# Substitutions in a minibinder against a putative Se/S carrier protein

The target is a putative Se/S carrier protein-like domain-containing protein from Peptostreptococcus anaerobius, possibly just one domain of it. The binder is a helical miniprotein of 85 residues.

Target sequence: MGKQKFVLSFYTTNEAMSAEFICKSNGIDGKLIPVPRHMSAGCGMAWMTDLEFKDRLIDLINNEDIEWEDSAVIEI

Starting binder sequence: SIKKALRMVLKFLKAQVRMAGLPKYEKKVEKIEEKVEEESDEEIVRMIKKVAEEALKEVKDPRIRKLLRYILRYLDELLEEIKNQ

This is the structural model for those sequences.
Amino acid sequence: MGKQKFVLSFYTTNEAMSAEFICKSNGIDGKLIPVPRHMSAGCGMAWMTDLEFKDRLIDLINNEDIEWEDSAVIEI
Amino acid sequence: SIKKALRMVLKFLKAQVRMAGLPKYEKKVEKIEEKVEEESDEEIVRMIKKVAEEALKEVKDPRIRKLLRYILRYLDELLEEIKNQ
């Protein structure tokens, strides 16, 4: 049975790294992954986390003015 | 653990000063990385804060400046956690 993940892609590597740091510093576990084929990412990197964190992640990222490019829910 | 958090901060700070084109601060972060397992958590926090504060005086990019200030706020919270152990 697959688990649902939320994936957020970024225009630049610094934005992706910032998202990783901000998430981990706020207790949102996840990892940086190469962007999935069906998504757009200028830097080729995306942040993947459990779907339950989606709203908290988006609120955090927007509050820190980190620009993101694309989002998707995937099953793994 | 506190040491895991310190290593995470160091990695992120190094990336920010590198992106700002400040190799002298990148080298300072690397020296702290060498000491993270040997020094007390509080001393490592003080070392990181000093580098971030110095870098903030030189960085002009407002997005990098905002991230450096975020690091400083996070370190203050971490220091309180260390003191309450």

The site is mostly helical. It includes the target's nonpolar Met17, Phe21 and Ile22, its polar Asn14, Ser18, Ser25 and Asn26, and its charged Lys24, Glu64 and Asp65. The starting binder meets it with helices 1 and 4, placing Met8, Val9, Phe12, Tyr70 and Tyr74 around the target's Phe21.

All structures here, and all gains, losses and ties, are computed estimates rather than measurements. Each mutant is built from and compared with the template, meaning the best design so far. Substitutions always refer to the binder.

## L67N

The binder bearing L67N is predicted to outperform the template. Leu67, on helix 4, packs against the target's Ser18, whereas Asn67 hydrogen-bonds to both Ser18 and Asn14. An amide plausibly suits these polar neighbours better than a hydrocarbon does. Other contacts shift too: the binder's Lys66 trades its salt bridge with the target's Asp65 for a backbone hydrogen bond. This mutant becomes the template.

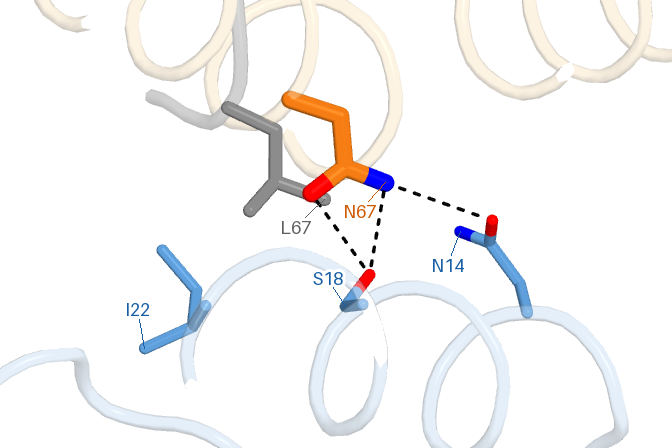
L67N beside the target's Asn14, Ser18 and Ile22, with the old side chain gray, the new one orange and target residues blue. Here and below, any dashes link polar atoms that lie close in one sampled model; the text goes by what most predictions agree on, which may be fewer bonds.

## D41E, N67D and Y70F

D41E, N67D and Y70F together are computed to be strongly unfavorable, leaving no reliable pose. Asp41, on helix 3, has no stable target contact to lose. N67D puts a charge where a neutral amide bonds to the target's Asn14 and Ser18, and Y70F removes the hydroxyl available for bonding to its Glu64 backbone. Either could matter, but their effects cannot be separated. The template stays.

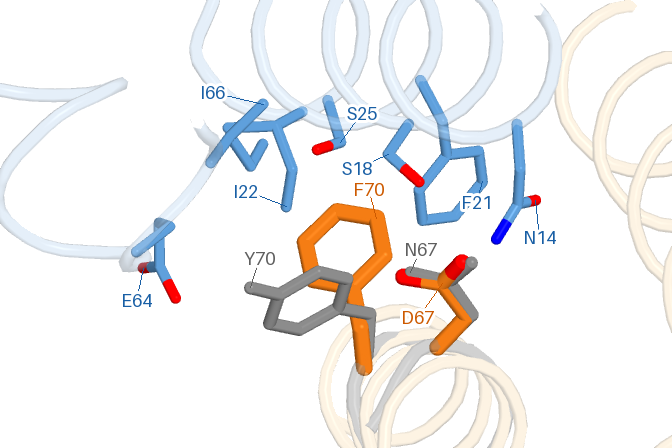
Y70F and N67D, laid onto the template's pose, near the target's Asn14, Ser18, Phe21, Ile22 and Glu64.

## V9I, Y70K and R73N

The combination of V9I, Y70K and R73N appears highly detrimental to predicted binding, and no dependable complex emerges. In the template, Val9 packs on the target's Phe21, Tyr70 covers Phe21 and Ile22, and Arg73 forms a salt bridge with Glu64. Setting a charged lysine against nonpolar side chains while removing that bridge is a plausible cause, though the larger Ile9 may contribute. None is kept.

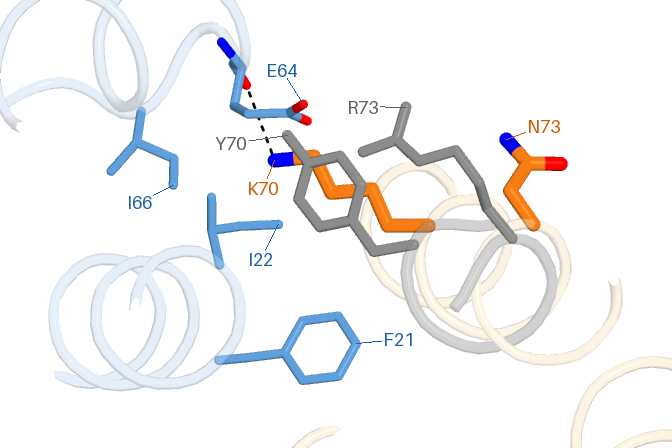
Y70K and R73N with the target's Phe21, Ile22, Glu64 and Ile66.

## Y70M and I71V

Once Y70M and I71V are made, the modelled interaction with the target is strengthened. Met70 keeps the tyrosine's packing on the target's Phe21 and Ile22 but gives up its contacts with Glu64. Position 71 only grazes Phe21 as either residue, and the binder's Val9 slips off that ring. Flexible methionine may fit this nonpolar patch better, although neither substitution is tested alone. Both enter the template.

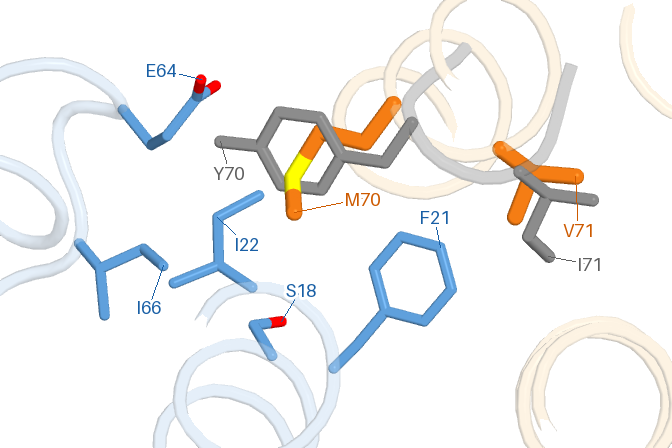
Y70M and I71V with the target's Ser18, Phe21, Ile22, Glu64 and Ile66.

## Q16R, N67H and R73N

The binder bearing Q16R, N67H and R73N falls far below the template in the predictions and cannot be placed with confidence. All of the replaced residues make polar contacts: Gln16 with the target's Asn14, Asn67 with Asn14 and Ser18, and Arg73 with Glu64. Bulkier arginine and histidine may crowd Asn14, and asparagine cannot form a salt bridge. The template is unchanged.

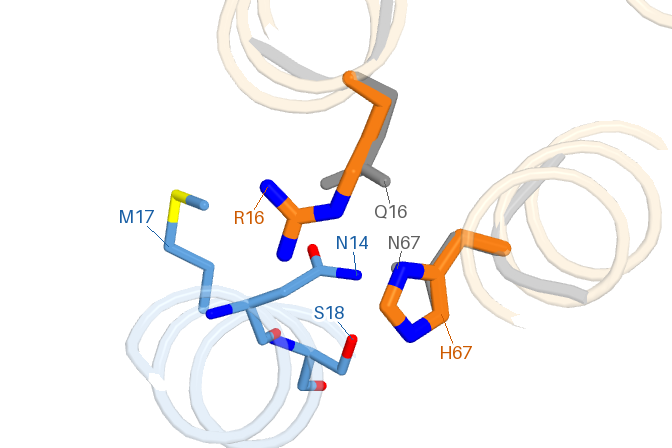
Q16R and N67H, laid onto the template's pose, near the target's Asn14, Met17 and Ser18.

## M8N

M8N has essentially no computed effect on binding. Met8, on helix 1, lies against the target's Phe21, Lys24 and Ser25, while the shorter Asn8 only brushes Phe21 and Lys24. The binder's Val9 regains Phe21, perhaps compensating, and its Lys11 comes near the like-charged Lys24. A long nonpolar side chain seems optional here, but the substitution is not adopted at this step.

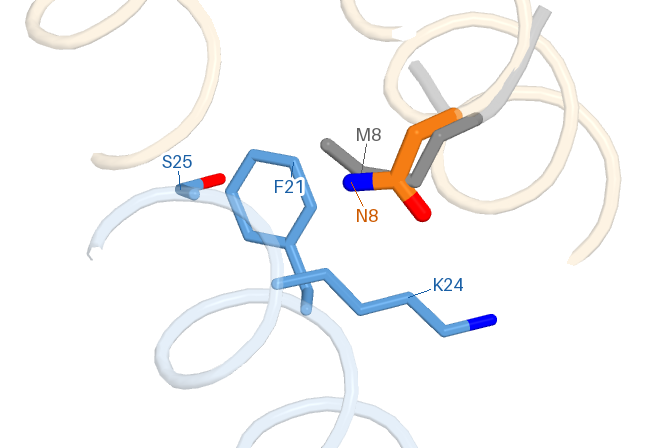
M8N beside the target's Phe21, Lys24 and Ser25.

## A5Q, M8N and Y74I

The set A5Q, M8N and Y74I appears beneficial to predicted binding. Gln5 just reaches the target's Ser25, where alanine makes no stable contact. Asn8 packs on Phe21 and Lys24, as methionine does, and hydrogen-bonds to Ser25. Ile74 keeps the tyrosine's contacts with Phe21 and Ser25 and adds Ile22, while the binder's Val9 and Val71 also settle onto Phe21.

Because M8N alone is neutral, the gain presumably needs one or both of its companions, possibly through closer packing around Phe21. All three join the template.

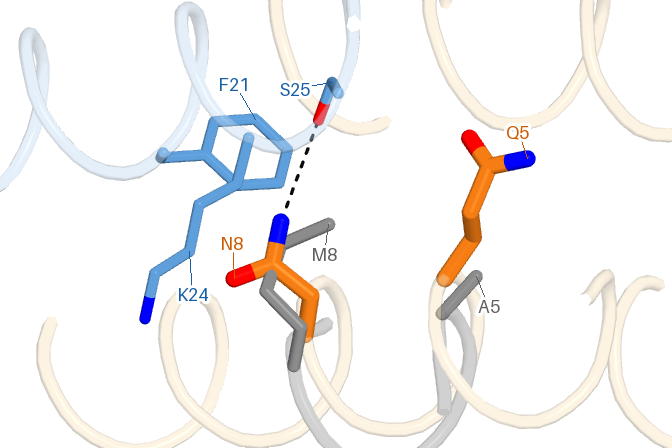
M8N and A5Q beside the target's Phe21, Lys24 and Ser25.

## F12L, Q16Y and K66T

Once F12L, Q16Y and K66T are made, the predicted interaction is severely undermined, with no trustworthy pose. The template's Phe12 spans the target's Met17, Ser18 and Phe21, a surface that leucine may cover less well. The other substitutions replace Gln16, which hydrogen-bonds to Asn14, and Lys66, which bonds to the Asp65 backbone. Any of these could be responsible, and none is retained.

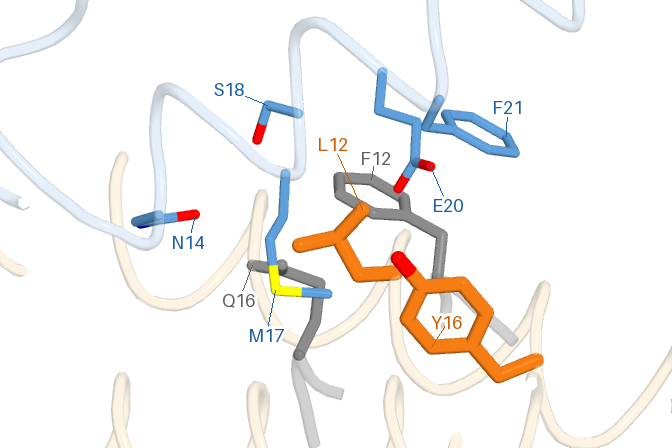
F12L and Q16Y with the target's Asn14, Met17, Ser18, Glu20 and Phe21.

## L6A, A15S and E77K

The binder bearing L6A, A15S and E77K is predicted to do better than the template. Position 6 stays off the interface, and Ser15 packs on the target's Met17, which alanine merely skims. Glu77 has no stable partner, but Lys77 hydrogen-bonds to the target's Asn26 and Ser25 backbone. Lysine's reach and ability to donate hydrogen bonds offer an attractive explanation, though its share is not isolated.

The gain comes even though the binder's Asn67 loses its bonds to Asn14 and Ser18. All three substitutions are carried forward.

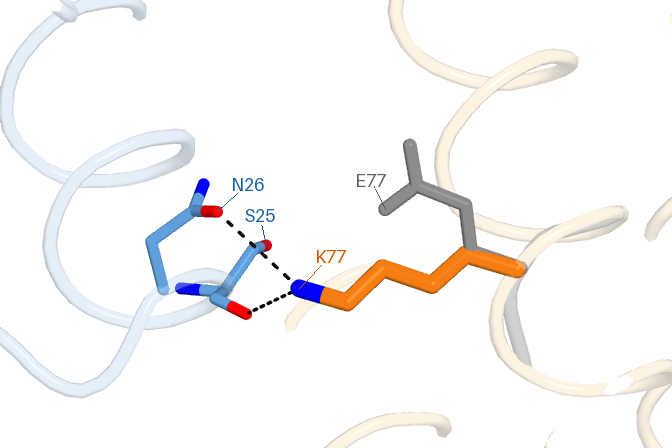
E77K beside the target's Ser25 and Asn26.

## R7K, V9A and K31E

R7K, V9A and K31E have no appreciable effect on modelled binding. Positions 7 and 31 lack stable target contacts before and after, and Ala9 still packs on the target's Phe21 as valine does. The binder's Asn67 recovers its bond to Asn14 without evident benefit. The template stands.

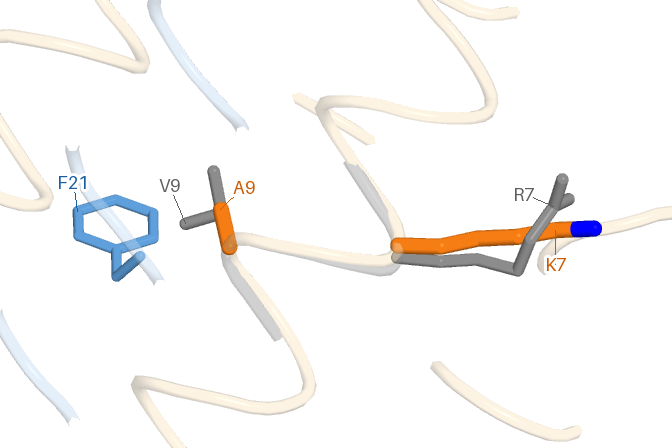
V9A and R7K, with the target's Phe21.

## V9A, I32L and E37D

V9A with I32L and E37D appears inconsequential for predicted binding. Here Ala9 has only a glancing contact with the target's Phe21, suggesting that valine's packing adds little. Positions 32 and 37, on helix 2, remain off the interface, and the bond from Asn67 to the target's Asn14 returns again. Nothing is carried forward.

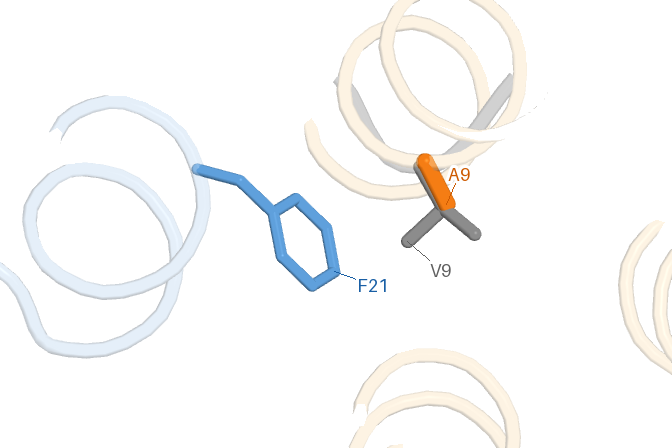
V9A beside the target's Phe21.

## F12A

Once F12A is made, the computed interaction is drastically weakened, and the binder has no convincing pose. Alanine removes the ring that rests on the target's Met17, Ser18 and Phe21. Since this is the only substitution, the loss can be assigned to position 12, most likely through a gap in the nonpolar centre of the interface. Phe12 stays.

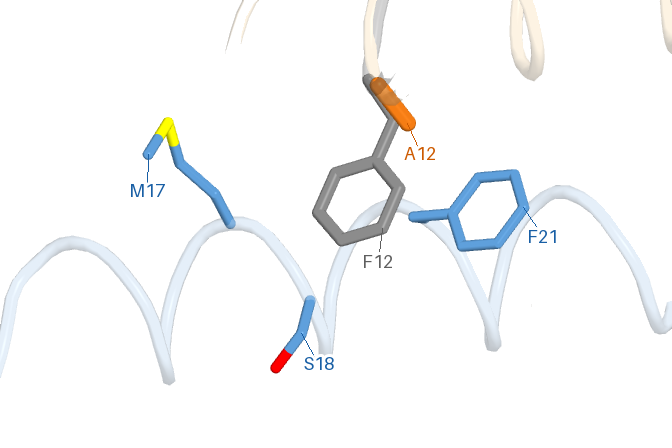
F12A, laid onto the template's pose, with the target's Met17, Ser18 and Phe21.

## I32L, E37D and R63Q

The binder bearing I32L, E37D and R63Q is expected to perform much like the template. The helix 2 positions again make no stable target contact. Arg63 pairs with the target's Glu15 in the starting design but has no lasting partner in this template, so little is lost, and Gln63 only grazes Asn14. The binder's Lys66 gains packing on Asp65 and its Asn67 bonds to Asn14, to no clear advantage. The template is kept.

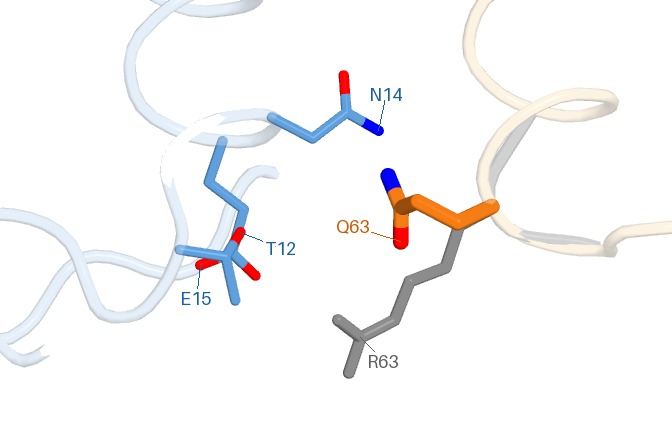
R63Q near the target's Thr12, Asn14 and Glu15.

## N8S, M70Q and R73Y

N8S, M70Q and R73Y are together predicted to be very unfavorable, and no pose is reliable. Serine may be too short to copy Asn8's hydrogen bonds to the target's Ser25 and Phe21 backbone. Glutamine brings a polar amide where Met70 now packs on Ser18, Phe21, Ile22 and Glu64, and tyrosine cannot replace Arg73's salt bridge to Glu64. The causes remain entangled, and the mutant is set aside.

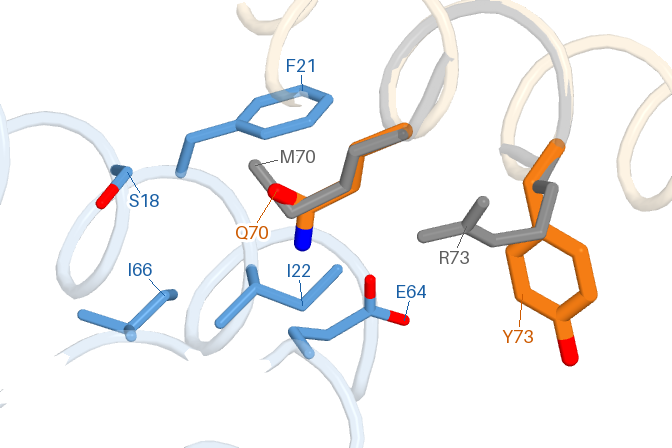
M70Q and R73Y, laid onto the template's pose, with the target's Ser18, Phe21, Ile22, Glu64 and Ile66.

## Y25K and K28E

Y25K and K28E appear to make little difference to predicted binding. Both sit on helix 2 and have no stable target contact in either form, which probably explains why even a charge reversal is tolerated. Neither is adopted.

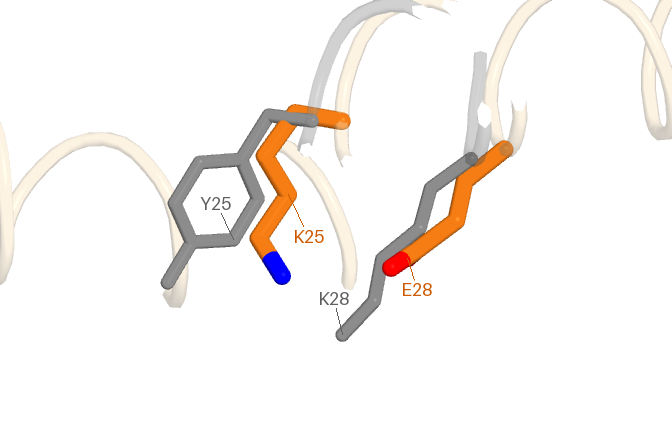
Y25K and K28E, with no target residue close enough to be drawn.

## V9A and E43K

Once V9A and E43K are made, the modelled interaction is preserved at about the template's level. Ala9 keeps valine's contact with the target's Phe21, and position 43, on helix 3, stays off the interface with either charge. The template remains in place.

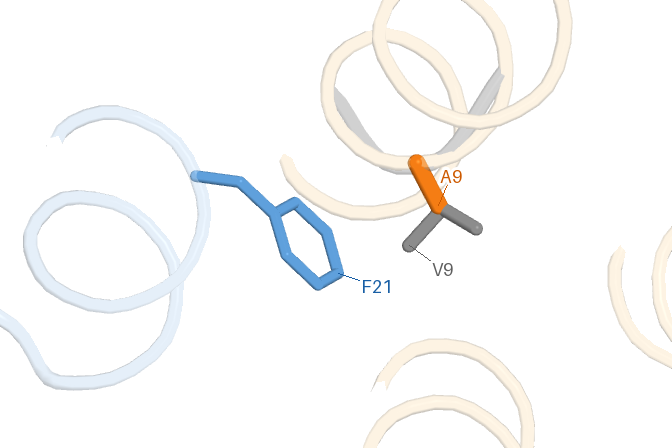
V9A next to the target's Phe21.

## The best design

The best design carries A5Q, L6A, M8N, A15S, L67N, Y70M, I71V, Y74I and E77K. It is predicted to bind far better than the starting design, with a confidently modelled interface.

Final binder sequence: SIKKQARNVLKFLKSQVRMAGLPKYEKKVEKIEEKVEEESDEEIVRMIKKVAEEALKEVKDPRIRKNLRMVLRILDKLLEEIKNQ

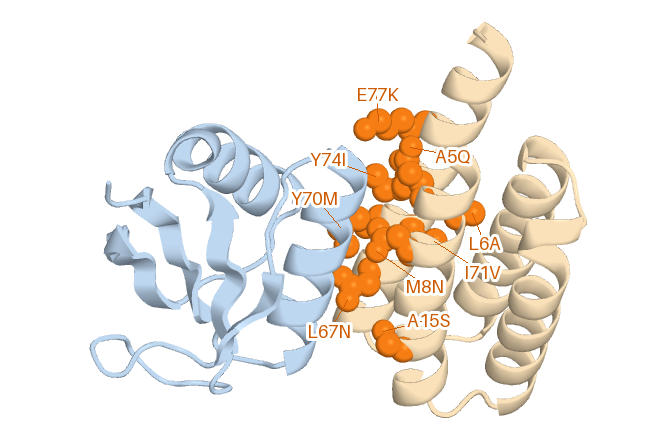
The whole final complex, with the target pale blue, the binder pale orange and side chains that differ from the start as orange spheres.

## What this target wants from a binder

The predictions favor nonpolar packing around the target's Met17, Phe21 and Ile22. The binder's Phe12 has the most direct support, since alanine there loses the pose. Met70, Val71 and Ile74 complete the patch, each arriving in an improved combination, while position 9 accepts valine or alanine.

Around this centre, the models favor polar partners: Asn8 for the target's Ser25, Gln16 for Asn14, Lys66 for the Asp65 backbone, Arg73 for Glu64, and Lys77 for Asn26 and the Ser25 backbone. Their individual contributions are unproven. Asparagine improves on leucine at position 67, although its hydrogen bonds come and go.

The predictions argue against shrinking Phe12. More tentatively, they disfavor replacing Gln16 or Arg73, putting lysine or glutamine at position 70, and putting aspartate or histidine at position 67, all of which occur only alongside other substitutions in mutants that lose the pose. The changes tried on helices 2 and 3 bring no predicted gain, so the faces of helices 1 and 4 are the more promising places to work.